# Replacements in a nanobody against a halobacterial output domain

Our target is the Halobacterial output domain-containing protein from Halobacteria.

Target sequence: MGERRTDDRPASARVLDAVAAAEGVRPCEIDARLYDVVDPDALNDLFRDAESRTTLTFPFCGYIVTVHGGGEIELSSVDG

Starting nanobody, numbered sequentially along the chain: QVQLQESGGGLVQAGGSLRLSCTYSGQISSLYIIGWFRQAPGKERETVATILLANGATQYADAVKGRFTISRDNAKDTVYLEMNSLKPEDTAVYYCASRSILRPRDAYDNWGQGTQVTVSS

Structure prediction before any mutation:
């Protein structure tokens, strides 16, 4: 699935999909709402046309999530 | 702590224009949103317009689209609200407020003192 849908999705949806994949669940099964840790509309606005060096890092669902302007979502463990 | 100070309010005739300024200081970064809000007597405070300092992304209430423009000058630590084609229903106290995008979604936690805008018919 090379992934026009992934490329077209707002940053908030990409975060949910990355975390759901890491957890082995569907995005709708993640009880912790992204709204509890970041404003998803502001996140999407920030990354709509972001340059690749733009980054934002926040904790979500037991991960440290890093969003990159090039579209990549990086996950690391909160204990790591 | 973030500190906000509004200026530029006044009395203007319908159809006229005003520009409000919101100067901010303290612990603020490009990851903050500055918003303009207004409250008329007997009414609840409502959002007018917001701007994300990092990239200038804006949102507007439907009632002001096409008439008001929010803008920023990060070098001067100032956000502006240009209000054109003013109507009597725009009469209110206007407030600026800030929040970080990295906080739980919802609360603007730093507010200015407000500036009165009165639009005569």
């Amino acid at each position: 699935m090379g992934e026009r849908r992934t490329d077209d999705r707002p940053a908030s949806a990409r975060v949910l999909d990355a975390v759901a994949a890491a957890e082995g669940v569907r995005p709708c099964e993640i009880d912790a709402r992204l709204y509890d840790v970041v404003d998803p509309d502001a996140l999407n606005d920030l990354f709509r046309d972001a340059e690749s060096r733009t980054t934002l890092t926040f904790p979500f669902c037991g991960y440290i999530v890093t969003v990159h302007g090039g579209g990549e979502i990086e996950l690391s463990s909160v204990d790591g | 702590q973030v500190q906000l100070q509004e200026s530029g309010g006044g009395l203007v005739q319908a159809g006229g224009s005003l520009r409000l300024s919101c100067t901010y200081s303290g612990q603020i970064s490009s990851l903050y949103i500055i918003g303009w809000f207004r409250q008329a007597p007997g009414k609840e405070r409502e959002t007018v317009a917001t701007i994300l300092l990092a990239n200038g992304a804006t949102q507007y209430a439907d009632a002001v689209k096409g008439r008001f423009t929010i803008s920023r000058d990060n070098a001067k630590d100032t956000v502006y609200l240009e209000m054109n084609s003013l109507k009597p229903e725009d009469t209110a106290v206007y407030y600026c407020a800030s929040r970080s995008i990295l906080r739980p979604r919802d609360a603007y936690d730093n507010w200015g003192q407000g500036t009165q805008v009165t639009v005569s018919s």

Every structure and every effect on binding we discuss is computed, not measured.

## A57→S and R99→E

If we introduce A57→S and R99→E, the predicted verdict is much weaker binding than the starting design. The nanobody's A57, in CDR2, rests against target D45, while R99, in CDR3, forms a salt bridge with target D39. The mutant has no reliable pose. Glutamate would face D39 with a like charge, so we can suspect repulsion, though this pair cannot separate the two replacements.

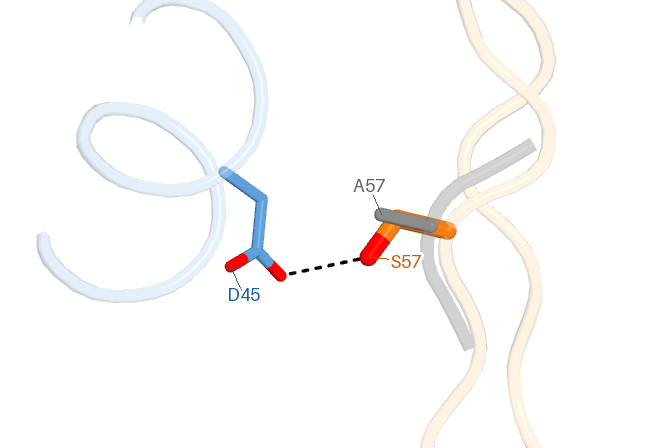
A57→S beside target D45, with the old side chain gray, the new one orange and the target blue. In every panel, a dashed line is a polar contact in that particular model; a bond that most other predictions lack is treated as absent in the text.

## I33→F and R99→N

It seems that the mutant with I33→F and R99→N binds far less strongly in the prediction. I33, in CDR1, only grazes target D39 and A42, and a phenyl ring might crowd that spot. Asparagine at 99 is shorter than arginine and has no charge to offer D39. With no dependable pose, either explanation remains possible.

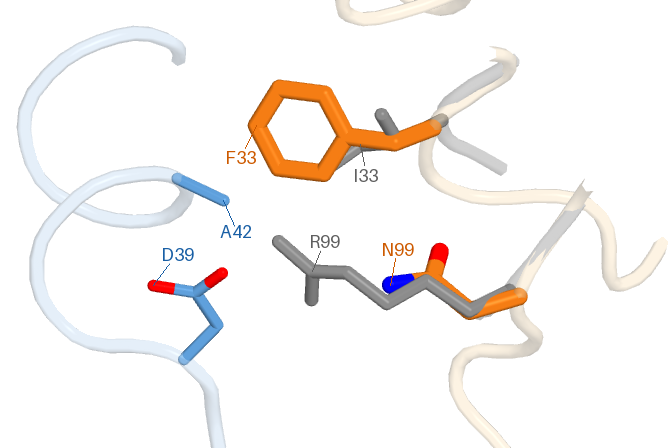
I33→F and R99→N, laid onto the earlier design's pose, with target D39 and A42.

## I101→H

I101→H is worth a look, because it sharply impairs predicted binding. This CDR3 isoleucine lies against target A42, and its backbone hydrogen-bonds to the backbone of target D39. Histidine could in principle keep that bond, yet the mutant cannot be placed with confidence. I infer that a flat, polar ring suits this spot less well than a branched hydrocarbon.

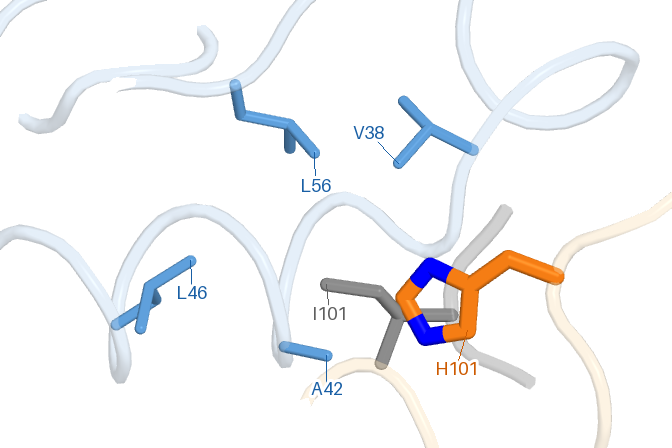
I101→H, laid onto the earlier design's pose, with target V38, A42, L46 and L56.

## R105→S

With R105→S, the computed verdict is weaker binding. R105, also in CDR3, lies against Y35, in a helix of the target. Arginine gives an aromatic ring a long surface to lean on, and serine is probably too short to do that, although the mutant's pose is too uncertain to tell us.

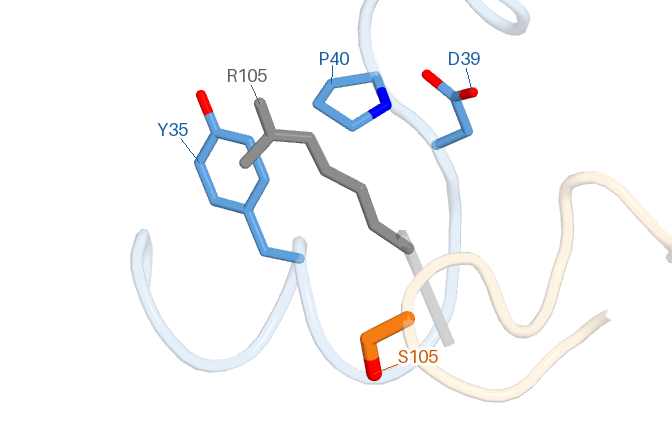
R105→S with target Y35, D39 and P40.

## L31→M and N55→G

The mutant with L31→M and N55→G appears to bind less strongly in the model. L31, in CDR1, touches L56 on a target strand, and N55, in CDR2, hydrogen-bonds to the backbone of target D45. Methionine stays hydrophobic but is more flexible, while glycine removes the amide altogether. No trustworthy pose emerges, and we cannot divide the blame.

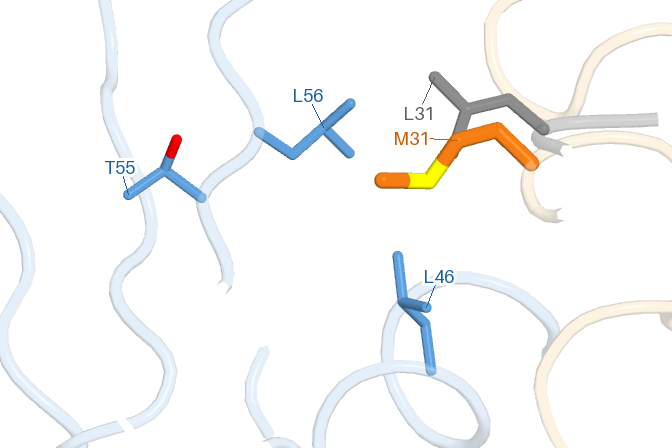
L31→M with target L46, T55 and L56.

## L52→G

L52→G deserves a look, because it greatly reduces predicted binding. The leucine, in CDR2, meets L46 on a target helix. Glycine takes away that hydrophobic surface and may also loosen the loop. Either could explain why the mutant finds no convincing pose.

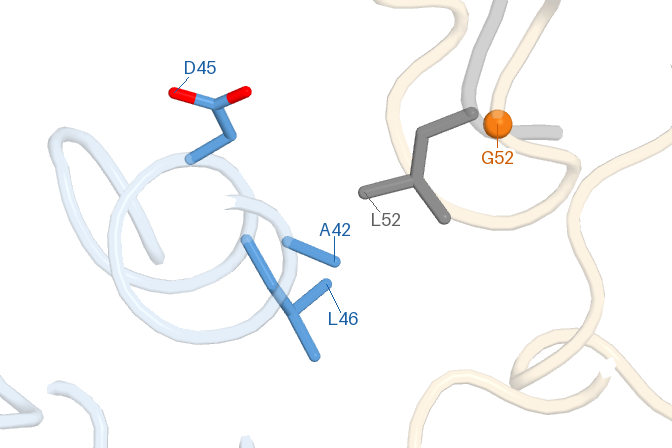
L52→G with target A42, D45 and L46.

## A57→S and L102→F

If A57→S and L102→F go in together, the predicted verdict is improvement. Where alanine simply rested on target D45, serine now hydrogen-bonds to it. In CDR3, phenylalanine keeps leucine's contacts with target V38 and L56 and also reaches target F58. The neighboring I101 now settles against V38 too.

Both changes make chemical sense: a hydroxyl for a carboxylate, and a larger ring for a hydrophobic patch. Serine's presence here also points to R99→E as the likely trouble in our first mutant. We keep both replacements, and this becomes the current lead.

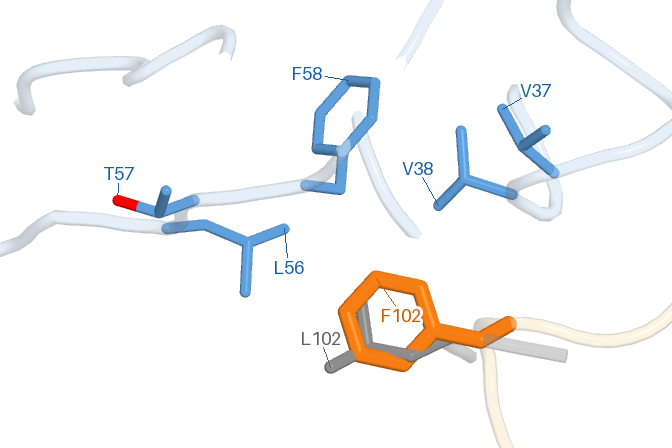
L102→F with target V37, V38, L56, T57 and F58.

## I33→E

It seems that the I33→E mutant binds much less strongly than the current lead in the model. Isoleucine makes only glancing contact with target D39 and A42, but glutamate would bring a negative charge close to that aspartate. The pose becomes unreliable. Repulsion, or the loss of hydrophobic support for the nanobody's own loops, could be responsible.

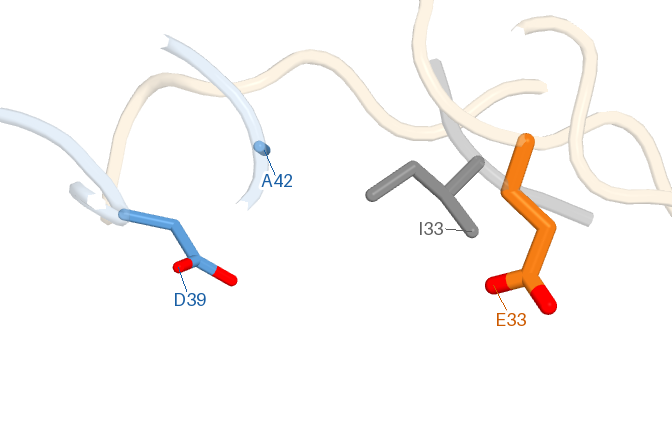
I33→E with target D39 and A42.

## S29→T and L31→T

S29→T with L31→T is worth a look, because the pair improves predicted binding. Position 29 has no lasting contact with the target before or after. At 31, threonine only brushes the target L56 that leucine lay against, and the nanobody's L52 loses its packing on target L46. So the contacts do not explain the gain. Both CDR1 threonines stay in the current lead.

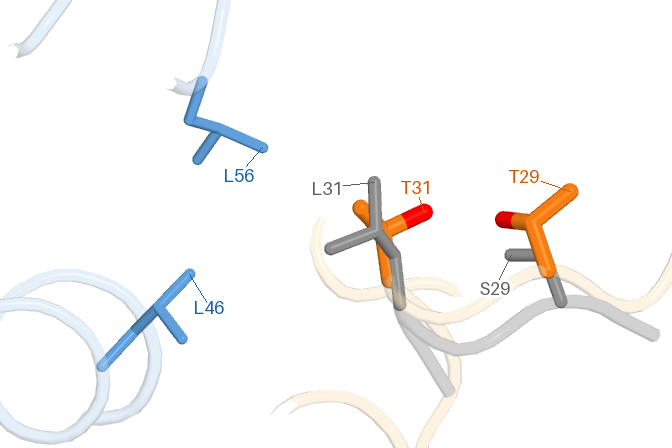
S29→T and L31→T with target L46 and L56.

## A107→G

If we introduce A107→G, the computed verdict is stronger binding. Neither residue makes steady contact with the target, but elsewhere in CDR3, R103 gains a backbone-to-backbone hydrogen bond with target V37. Glycine permits backbone angles that alanine resists, so it may let the loop settle more comfortably. This mutant is now the current lead.

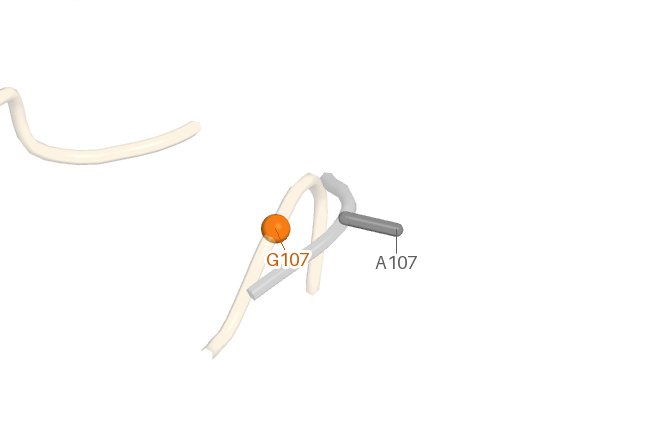
A107→G, with no target residue close enough to be drawn.

## F102→L and R105→S

The mutant with F102→L and R105→S is predicted to bind far less strongly than the current lead. Leucine keeps target V38 and L56 but falls short of F58, and the nanobody's I101 loses its contact with V38. In the current lead, R105 both lies against target Y35 and forms a salt bridge with target D36. Serine gives up the bridge and hardly reaches the tyrosine. Both losses plausibly contribute.

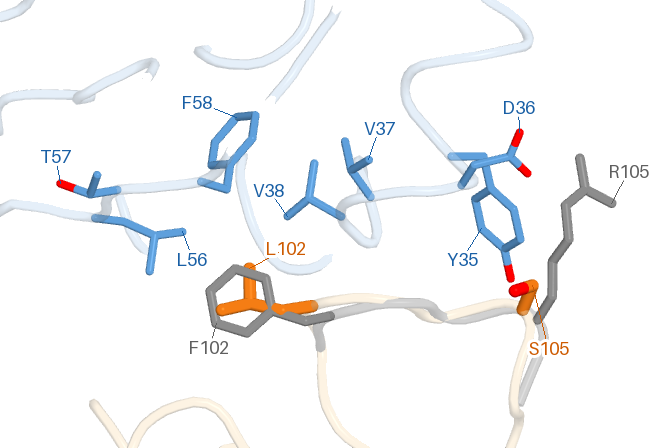
F102→L and R105→S with target Y35, D36, V37, V38, L56, T57 and F58.

## F102→I

F102→I merits a look, because it severely impairs predicted binding. Isoleucine keeps target L56 but loses V38 and F58. The loop's other contacts shift as well: I101 leaves V38, and P104 trades target Y35 for V37. Hydrophobicity alone is apparently not enough here, and the ring's reach and shape seem to matter.

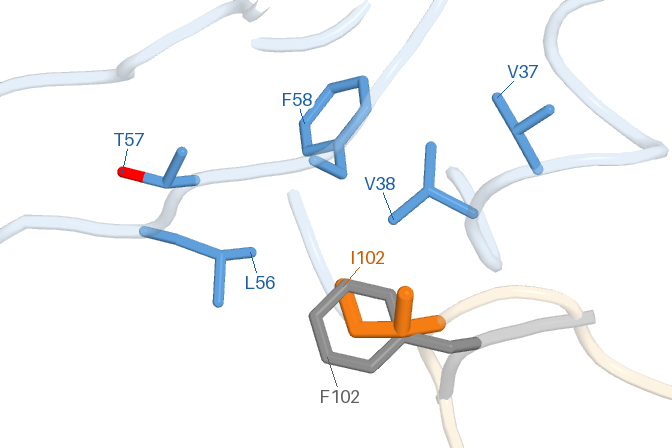
F102→I with target V37, V38, L56, T57 and F58.

## L52→M and I101→T

With L52→M and I101→T, the predicted verdict is a large impairment. L52 now only skims target A42, D45 and L46, whereas I101 nestles against V38 and A42 and keeps its backbone bond to D39. Threonine is smaller and would put a hydroxyl on that nonpolar surface. It is a reasonable suspect, but there is no reliable pose, and methionine may share responsibility.

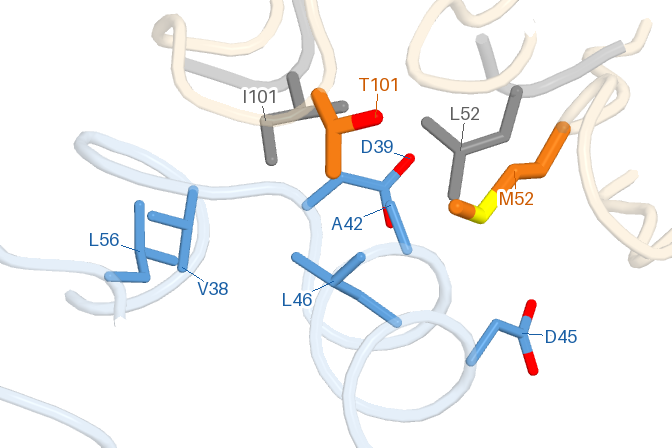
L52→M and I101→T with target V38, D39, A42, D45, L46 and L56.

## F102→Y and R105→Y

It seems that the mutant with F102→Y and R105→Y binds much more weakly in the prediction. Y102 keeps target V38 and F58 and hydrogen-bonds to the backbone of target T57, but loses L56. Y105 lies against target Y35 and D36, with a hydrogen bond to D36 in place of the salt bridge. Meanwhile, I101 loses target V38, and R103 loses its backbone bond to V37. The new hydrogen bonds apparently do not repay what is lost.

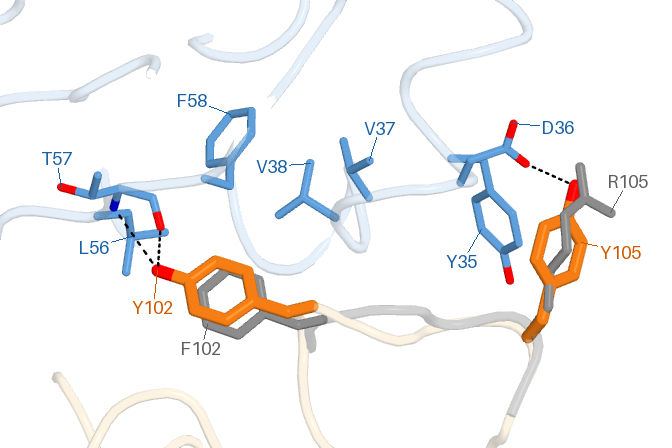
F102→Y and R105→Y with target Y35, D36, V37, V38, L56, T57 and F58.

## R99→N

R99→N on its own is worth a look, because it greatly weakens predicted binding. The salt bridge to target D39 disappears, and asparagine finds no steady partner on the target. The backbone bond from R103 to target V37 goes too. I read this as a need for arginine's length and charge, which fits the earlier glutamate and asparagine mutants.

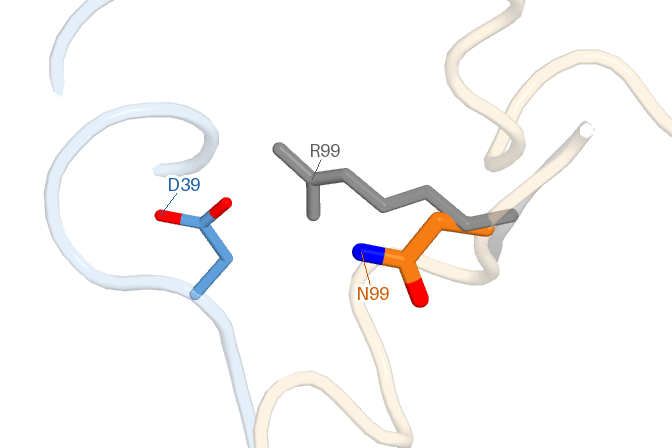
R99→N with target D39.

## L52→H and I101→T

If L52→H and I101→T are introduced, we predict a steep drop in binding. Histidine brings a polar ring to where leucine skims target A42, D45 and L46, and threonine again offers less hydrophobic surface to V38 and A42. The pose is uncertain. Threonine is common to this pair and the methionine pair, but we never see it alone.

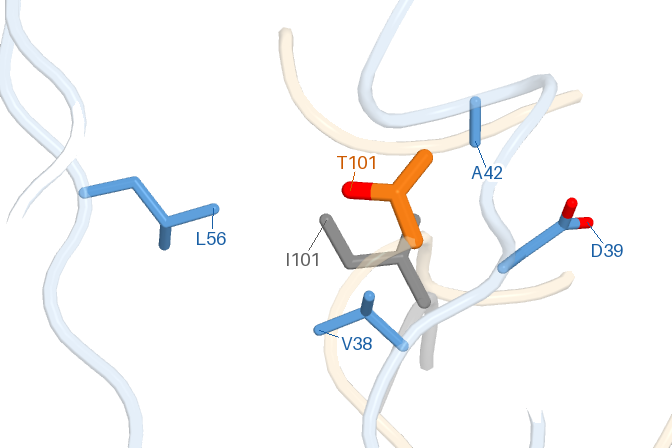
I101→T with target V38, D39, A42 and L56.

## R99→A and R105→N

The mutant with R99→A and R105→N looks, in the model, like a far weaker binder than the current lead. It removes the positive charges that pair with target D39 and D36, along with the long side chain lying on Y35. No credible pose remains, which is consistent with the other replacements of these arginines.

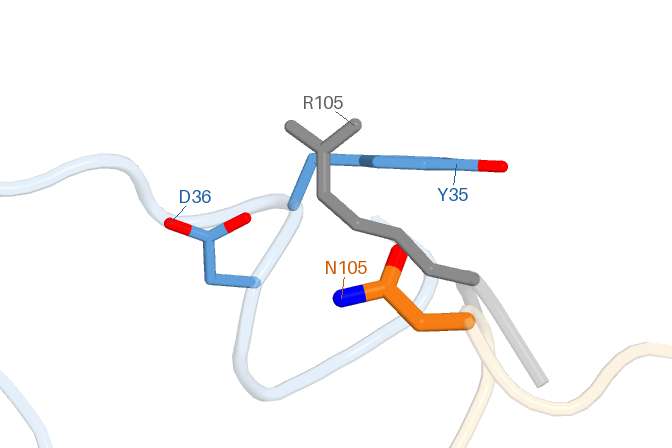
R105→N, laid onto the earlier design's pose, with target Y35 and D36.

## L52→P

L52→P repays a look, because it strongly impairs predicted binding. Leucine's light contacts with target A42, D45 and L46 shrink to a graze of D45, and R103 loses its backbone bond to target V37. Since glycine also does badly here, leucine may help to shape the binding surface in a way its light contacts understate.

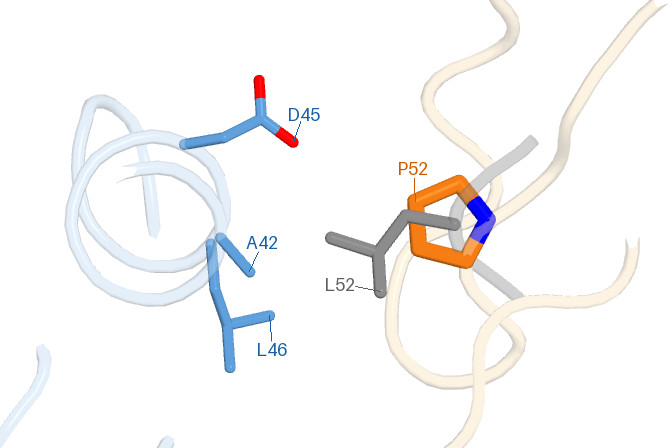
L52→P with target A42, D45 and L46.

## What this target wants from a binder

Our best design carries S29→T, L31→T, A57→S, L102→F and A107→G. Its modelled interface is confident, and it is predicted to bind far better than the starting nanobody.

Final sequence: QVQLQESGGGLVQAGGSLRLSCTYSGQITSTYIIGWFRQAPGKERETVATILLANGSTQYADAVKGRFTISRDNAKDTVYLEMNSLKPEDTAVYYCASRSIFRPRDGYDNWGQGTQVTVSS

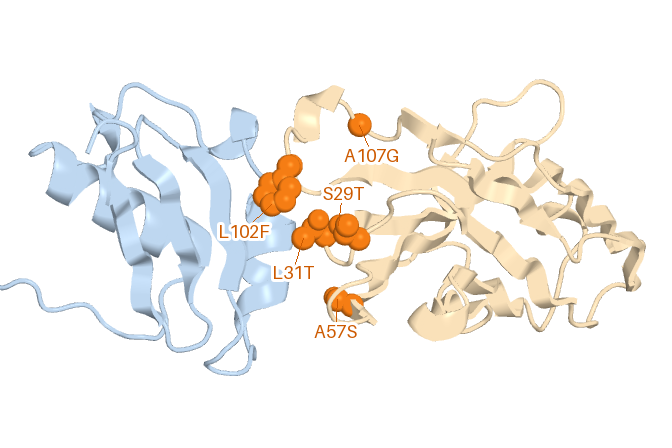
The whole final complex, with the target pale blue, the nanobody pale orange and the side chains that differ from the start as orange spheres.

CDR3 carries most of the interface. The predictions favor long, positive side chains at 99 and 105, where arginines pair with target D39 and D36, and R105 also covers Y35. Between them, they favor isoleucine at 101 against target V38 and A42, and phenylalanine at 102 across V38, L56 and F58. The backbones of I101 and R103 bond to those of target D39 and V37, while P104 rests on Y35, V38 and D39. Glycine is favored over alanine at 107, perhaps because it lets this loop adjust.

In CDR2, small polar side chains appear to suit target D45. S57 hydrogen-bonds to it, and N55 bonds to its backbone while touching L46, though neither is tested alone. The predictions also favor keeping L52 and, in CDR1, I33, despite their light contacts. The threonines at 29 and 31 help as a pair, for reasons we cannot see.

What the predictions tell us to avoid is losing either arginine, putting negative charge near target D39, placing polar side chains at 101, shrinking the ring at 102, or using glycine or proline at 52. And a new hydrogen bond is a doubtful bargain when it comes at the cost of hydrophobic packing or a salt bridge.